# Side-chain swaps in a minibinder against a cupin domain protein

The target is a putative cupin domain-containing protein from Pseudomonadota.

Target sequence: MSGNLFAGLPSAPEADEHFEQLHAGAGVRIERIVSTGQCSPPGFWYEQPDDEWVVLLSGSAQLRLADEAAPRMLRPGDWVFIPARARHRVEATDPEQVSVWLAVHLPAATV

Starting binder sequence: GLEAEFARFRRLIEENAGDEEELLELARLLAERVKAARAAGNARAIREYKEIYHLAYLAYEENFPGSDEQFPDQRDVYPRI

Predicted complex (target, then binder):
Amino acid sequence: MSGNLFAGLPSAPEADEHFEQLHAGAGVRIERIVSTGQCSPPGFWYEQPDDEWVVLLSGSAQLRLADEAAPRMLRPGDWVFIPARARHRVEATDPEQVSVWLAVHLPAATV
Amino acid sequence: GLEAEFARFRRLIEENAGDEEELLELARLLAERVKAARAAGNARAIREYKEIYHLAYLAYEENFPGSDEQFPDQRDVYPRI
Repeated sequence: MSGNLFAGLPSAPEADEHFEQLHAGAGVRIERIVSTGQCSPPGFWYEQPDDEWVVLLSGSAQLRLADEAAPRMLRPGDWVFIPARARHRVEATDPEQVSVWLAVHLPAATV
Repeated sequence: GLEAEFARFRRLIEENAGDEEELLELARLLAERVKAARAAGNARAIREYKEIYHLAYLAYEENFPGSDEQFPDQRDVYPRI
């Protein structure tokens, strides 16, 4: 199976980000995420049990990790490792172009 | 109807804000309502149930800041990285 991460993108803003699982096996999940300007609701922090490695491939974003004083400003090619249970939120995604992300979710190294 | 159900959930969150397990259960129920509303294409219901879920989250964070429990079904309600 093969594909292109920039295929089938929305032509207009949508209410929710779009997730597409590209592969899963051995506790690993690989997903494409498509944002059309969405961000995390006020005061809302995501927290998840798996490690996440994520790269932005188009568009732009501001990613906030709870233990950091300022958001990380992401441009295409930037990647971030989000450790399991690290609280984070997306403060902005590009309001004028589609943002495409590739995320890899891994089992946490610790028990 | 739906308006009565929205009002009922808002009231249940207010009445149970100090009950950790009940807030978590309400959150799971609301996440299921969001999924059902999406499946039905009901934009109003999607918006309202997401708002109510967010209220449950805020009450939970305010009243149980030291809890080890992860607030349930976040990706079902707010898809994101």

All structures and rankings here come from computed predictions, not from measurements.

## R80K

What happens when the binder's loop residue Arg80 becomes lysine?

Prediction: The mutant ranks about the same, so the starting design remains the incumbent, the best so far. Arg80 lies against target Tyr46 and His88 and hydrogen-bonds to Gln48 and His88. Lysine keeps Tyr46, touches Val90 and forms a backbone hydrogen bond with Glu17, apparently an even trade.

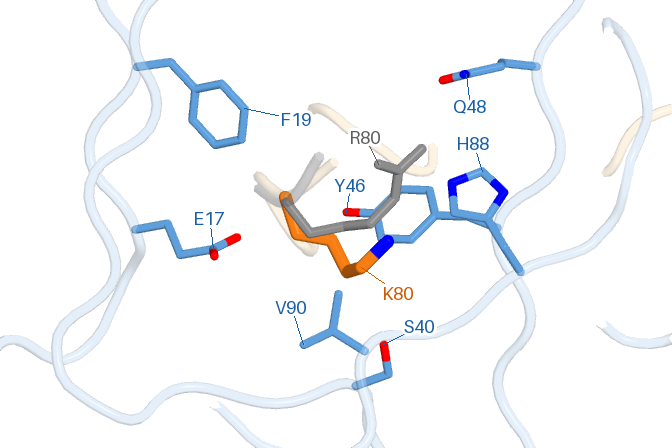
R80K, with the old side chain in gray, the new in orange and target residues, including Glu17, Tyr46, Gln48 and His88, in blue. Only one of the repeated predictions is pictured each time, with dashes for its possible hydrogen bonds; the text counts only contacts that most of the models share.

## Y57L

How does leucine fare in place of Tyr57, on the binder's third helix?

Prediction: It ranks worse, and tyrosine stays. Tyr57 rests on target Phe44 and hydrogen-bonds to Arg87 and the backbone of Trp45. Leucine's side chain cannot form such bonds, a plausible cost, but its modelled placement is too uncertain to interpret.

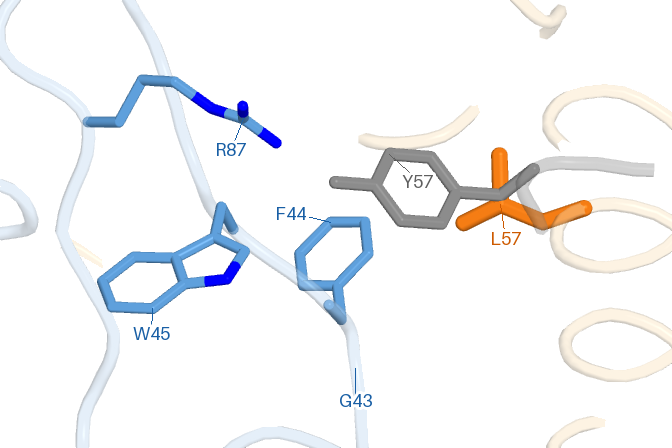
Y57L beside target Gly43, Phe44, Trp45 and Arg87.

## A4E

Does swapping Ala4 for glutamate in the binder's first helix change the ranking?

Prediction: The ranking is essentially unchanged, and the swap is not kept. Neither residue makes lasting contact with the target, so the added charge probably sits too far away to matter.

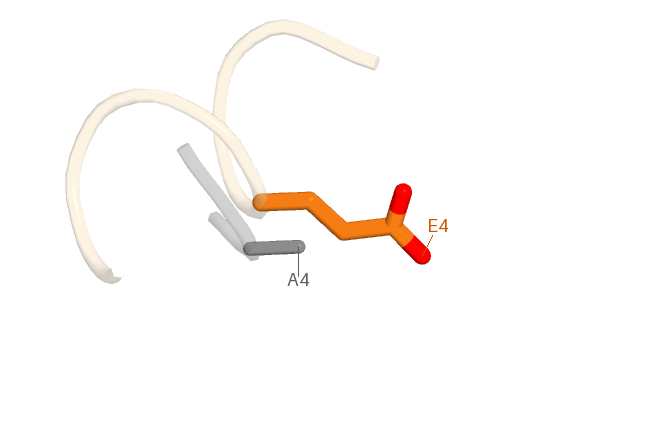
A4E, with no target residue near enough to draw.

## Q70L

What follows when the binder's loop residue Gln70 becomes leucine?

Prediction: The swap is predicted to boost binding greatly, and this mutant becomes the incumbent. Glutamine touches only target Glu47, whereas leucine also reaches Pro49 and Arg85. The proline ring and the carbon stems of the two charged residues seem to offer a patch suited to a nonpolar side chain. The gain comes even though binder Arg80 loses its hydrogen bond to target Gln48 and its contacts with His88.

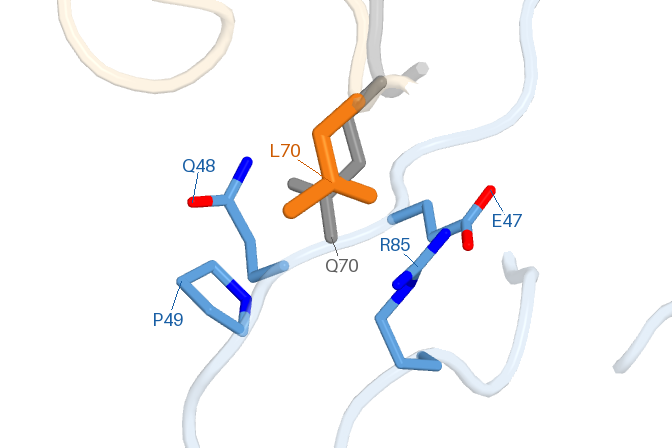
Q70L among target Glu47, Gln48, Pro49 and Arg85.

## L70Y

How does tyrosine compare with the binder's new Leu70?

Prediction: Tyrosine ranks worse and is set aside. It keeps leucine's contacts with target Glu47, Pro49 and Arg85, and adds contact with Gln48 and a hydrogen bond to Arg85. These additions do not explain the decline; perhaps the patch accommodates a compact aliphatic group more comfortably than a long aromatic one.

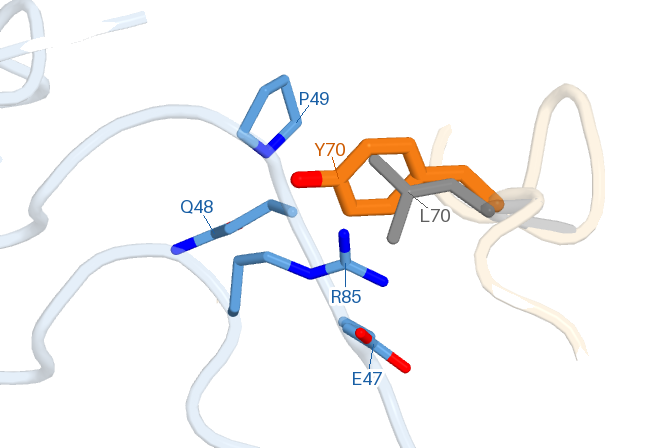
L70Y beside target Glu47, Gln48, Pro49 and Arg85.

## L70D

What if binder Leu70 becomes aspartate?

Prediction: This is predicted to diminish binding sharply, so leucine stays. Aspartate forms a salt bridge with target Arg85, but gives up leucine's packing and brings a negative charge close to Glu47. The backbone hydrogen bond between binder Asp68 and target Arg85 also disappears. Repulsion and lost packing probably outweigh the new ion pair.

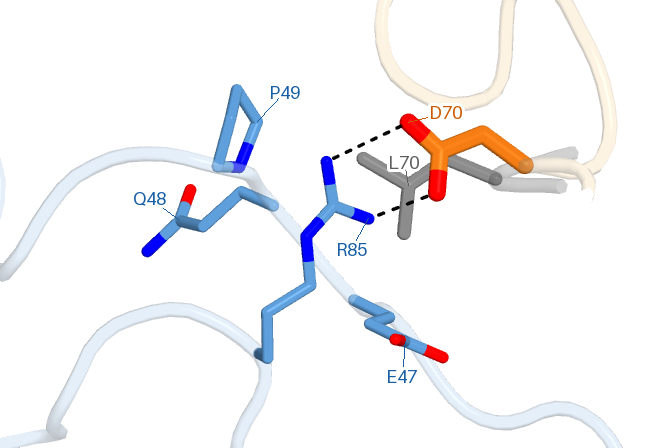
L70D with target Glu47, Pro49 and Arg85.

## Q74N

What comes of shortening the binder's loop residue Gln74 to asparagine?

Prediction: The mutant ranks worse and is dropped. Gln74 lies across target Phe44 and Tyr46 and hydrogen-bonds to the backbones of Trp45 and Glu47. Asparagine has the same amide but holds no stable contact, which suggests that reach matters. Elsewhere, binder Arg80 regains its bond to target Gln48, while binder Leu58 leaves target Gly43.

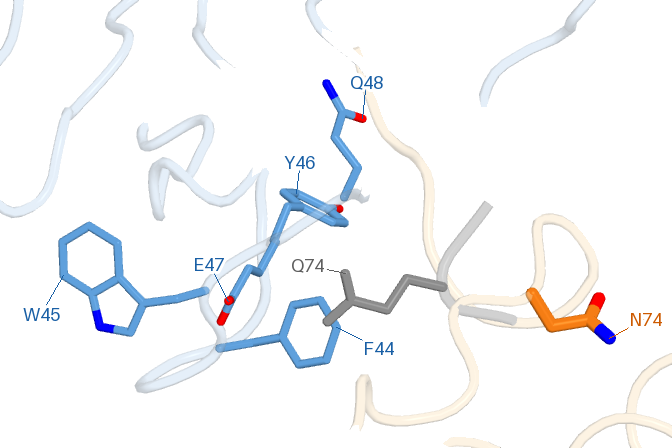
Q74N alongside target Phe44, Trp45, Tyr46 and Glu47.

## D68S

Where does the design rank with serine replacing the binder's loop residue Asp68?

Prediction: It ranks far worse, and the incumbent stands. Asp68 has a backbone hydrogen bond with target Arg85, while serine only grazes Glu47 and Arg87. Binder Leu70 comes away from target Glu47 and Pro49, and binder His54 stops packing against target Pro42, although binder Pro79 and Arg80 gain contacts with target Cys39 and Glu17, respectively. Since serine has the same backbone, aspartate's side chain may help by shaping the loop.

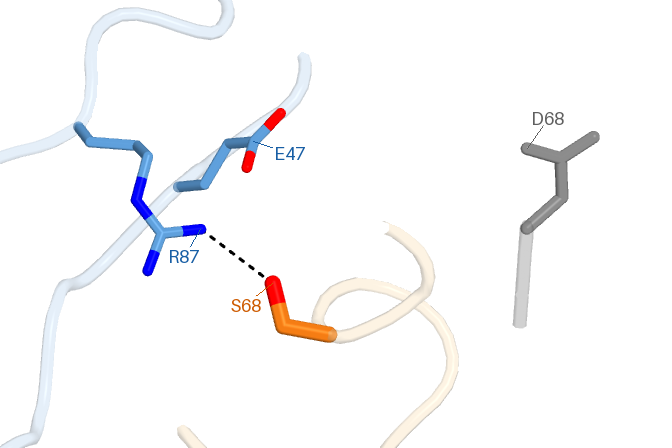
D68S near target Glu47 and Arg87, with the old binder laid onto the new pose.

## Q74Y

How does the binder respond to tyrosine in place of Gln74?

Prediction: The result ranks far worse, so glutamine remains. Tyrosine packs against target Phe44, Tyr46 and Glu47 and preserves the hydrogen bond to the Glu47 backbone, but not the one to Trp45. Binder His54 and Leu58 also lose their packing with target Pro42 and Gly43, so the ring may disturb the neighboring fit.

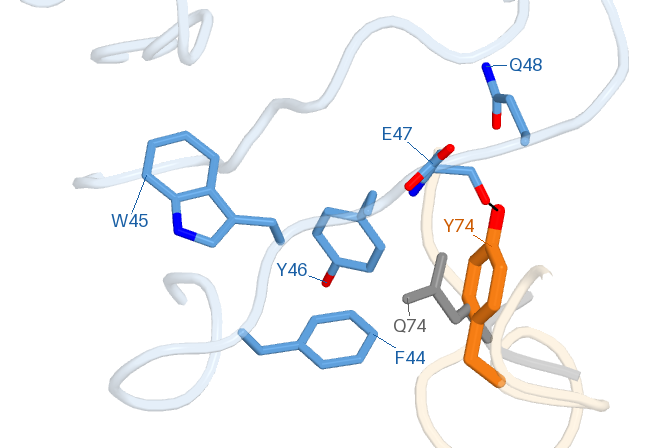
Q74Y beside target Phe44, Trp45, Tyr46 and Glu47.

## Q74W

What is the effect of swapping binder Gln74 for tryptophan?

Prediction: Tryptophan is predicted to diminish binding and is not adopted. Like tyrosine, it touches target Phe44, Tyr46 and Glu47 and bonds to the Glu47 backbone, while missing glutamine's bond to Trp45. Binder Leu58 again leaves target Gly43. This larger ring costs less than tyrosine, so bulk alone cannot explain the order.

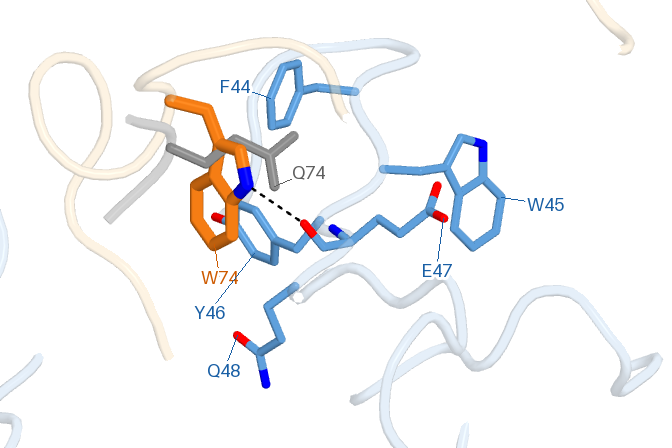
Q74W with the target stretch from Phe44 to Gln48.

## Q74I

How does isoleucine do in place of binder Gln74?

Prediction: It ranks far worse, leaving the incumbent unchanged. Isoleucine still contacts target Phe44 and Tyr46, but both hydrogen bonds to the target backbone are gone. All four replacements lose the bond to Trp45, suggesting that this site needs glutamine's combination of length and a terminal amide.

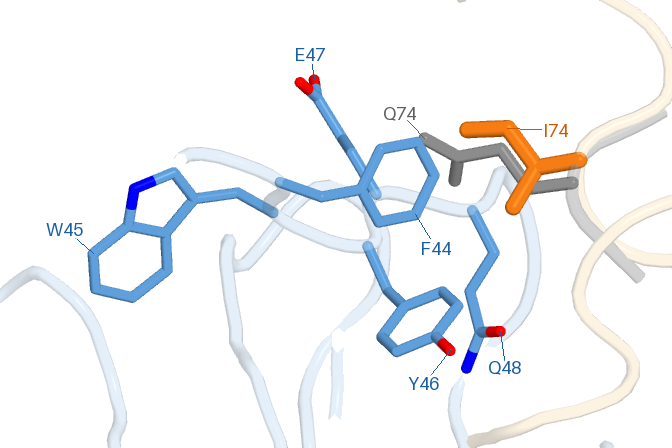
Q74I next to target Phe44, Trp45, Tyr46 and Glu47.

## Y57W

What happens when Tyr57 in the binder's third helix becomes tryptophan?

Prediction: Predicted binding diminishes steeply, and tyrosine is retained. In the incumbent, Tyr57 rests on target Phe44 and hydrogen-bonds to the Trp45 backbone. Tryptophan touches both residues without making that bond. Its binder neighbors His54 and Leu58 lose their packing against target Pro42 and Gly43, as though the wider ring nudges the helix away.

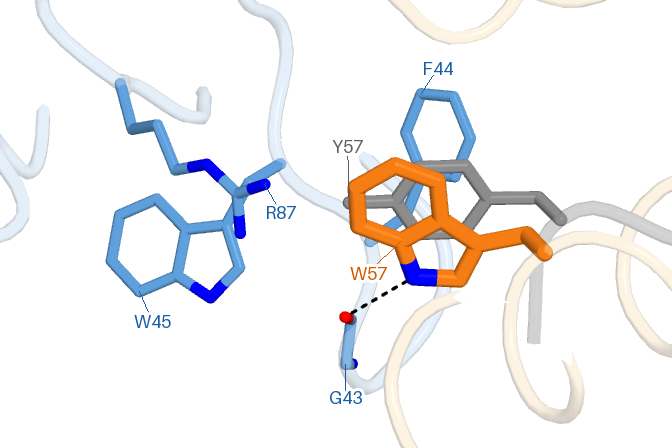
Y57W near target Gly43, Phe44, Trp45 and Arg87.

## I81P

How does proline compare with Ile81, in the loop at the binder's C-terminus?

Prediction: Proline ranks better, making Q70L+I81P the incumbent. Both residues nestle against the target's hydrophobic strand residues Ile33, Val54 and Trp101. Proline adds a backbone hydrogen bond with target His88, and binder Arg75 gains contact with target His105. The rigid ring may hold the terminus in a favorable shape while preserving its nonpolar packing.

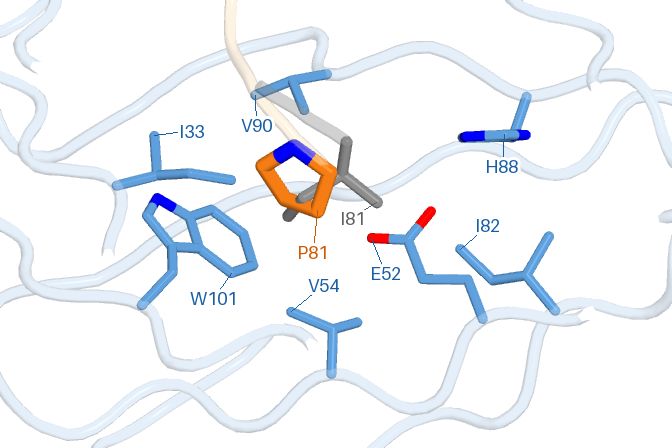
I81P among target Ile33, Val54, His88 and Trp101.

## R80L

What results from swapping the binder's loop residue Arg80 for leucine?

Prediction: Leucine is predicted to boost binding substantially and joins the incumbent. In the preceding incumbent, Arg80 packs against target Tyr46 and Val90. Leucine keeps Val90, reaches Gln38 and Cys39, and forms a backbone hydrogen bond with Tyr46. The contacts with target His88 and His105 that arrived with I81P vanish, so they appear dispensable. Given that lysine changes little in the starting design, this site seems to prefer a compact nonpolar group to a long cation.

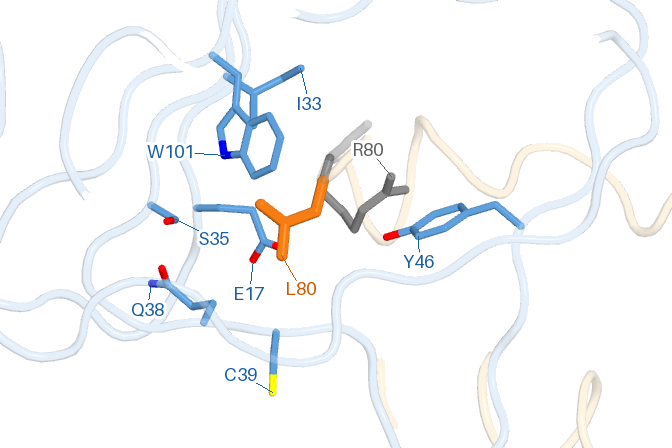
R80L with target Ile33, Gln38, Cys39 and Tyr46.

## Y57M

Where does methionine rank as a replacement for binder Tyr57?

Prediction: It ranks worse and is not carried forward. Methionine maintains contact with target Phe44 but lacks the hydrogen bond to the Trp45 backbone. Together with the leucine and tryptophan mutants, this points to the value of tyrosine's ring and precisely placed hydroxyl.

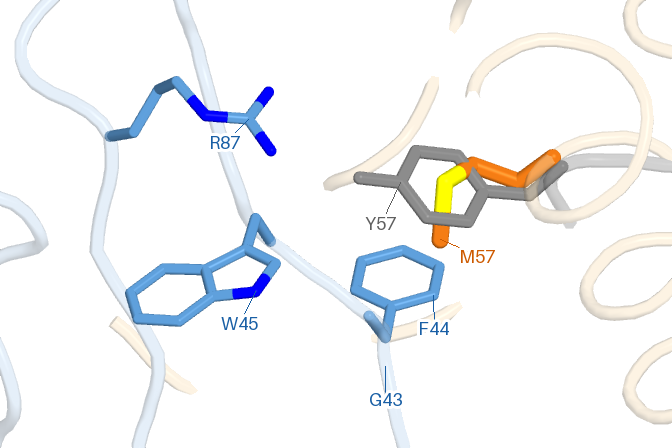
Y57M beside target Gly43, Phe44, Trp45 and Arg87.

## P81L

What if the binder's terminal Pro81 becomes leucine?

Prediction: The swap is predicted to diminish binding, so proline stays. Leucine keeps target Val54 and Trp101, trades Ile33 for Leu63 and Val90, and makes a backbone hydrogen bond with His88. Binder Arg75 gains target Phe19, but binder Lys50 and Pro79 lose their salt bridge and packing, respectively, with target Glu17. Binder Leu80 exchanges its hydrogen bond with target Tyr46 for packing. Without proline's constraint, the tail may settle less favorably.

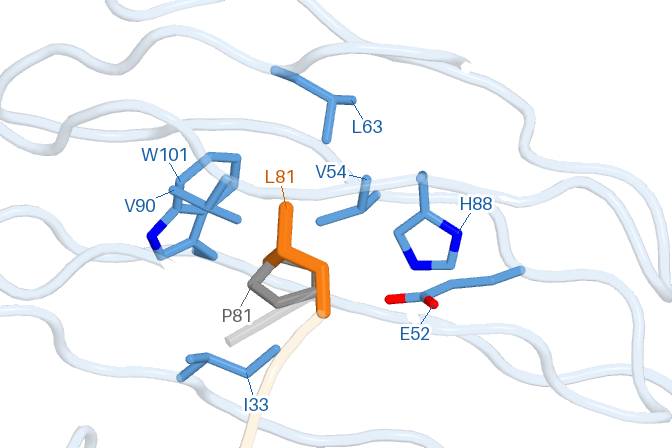
P81L among target Ile33, Val54, Leu63, His88, Val90 and Trp101.

## The resulting design

The best design overall is Q70L+R80L+I81P, which ranks far better than the start and has a confidently predicted interface.

Its sequence: GLEAEFARFRRLIEENAGDEEELLELARLLAERVKAARAAGNARAIREYKEIYHLAYLAYEENFPGSDELFPDQRDVYPLP

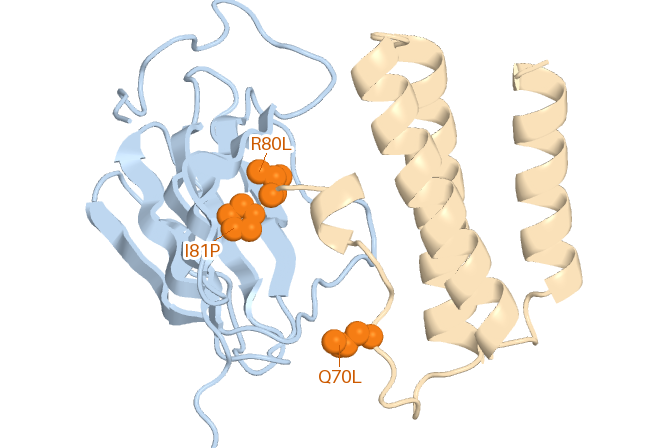
The whole complex, with the target in pale blue, the binder in pale orange and the side chains of Q70L+R80L+I81P as orange spheres.

## What this target wants from a binder

The predictions favor precise polar contacts along the target loop from Pro41 to Glu47. Binder Tyr57 and Gln74 each combine packing against its aromatic residues with hydrogen bonding to its backbone, and every replacement tried ranks worse. Binder Asp68 is also worth keeping, possibly for loop shape.

Compact nonpolar residues are favored at three binder positions: leucine at 70 against target Glu47, Pro49 and Arg85; leucine at 80 against Gln38, Cys39 and Val90; and proline at 81 against Ile33, Val54 and Trp101.

In the model, binder Tyr53, His54, Leu58, Tyr78 and Pro79 supply further packing, and binder Arg38, Lys50, Glu61 and Arg75 form salt bridges, though no mutant tests their importance.

The predictions disfavor a negative charge or a tyrosine ring at binder position 70, a shorter, aromatic or purely nonpolar side chain at 74, loss of the hydroxyl-bearing ring at 57, and leucine in place of the terminal proline. Extra contacts alone do not ensure a better ranking: those at positions 70 and 81 seem to help only when the residue also fits its surroundings.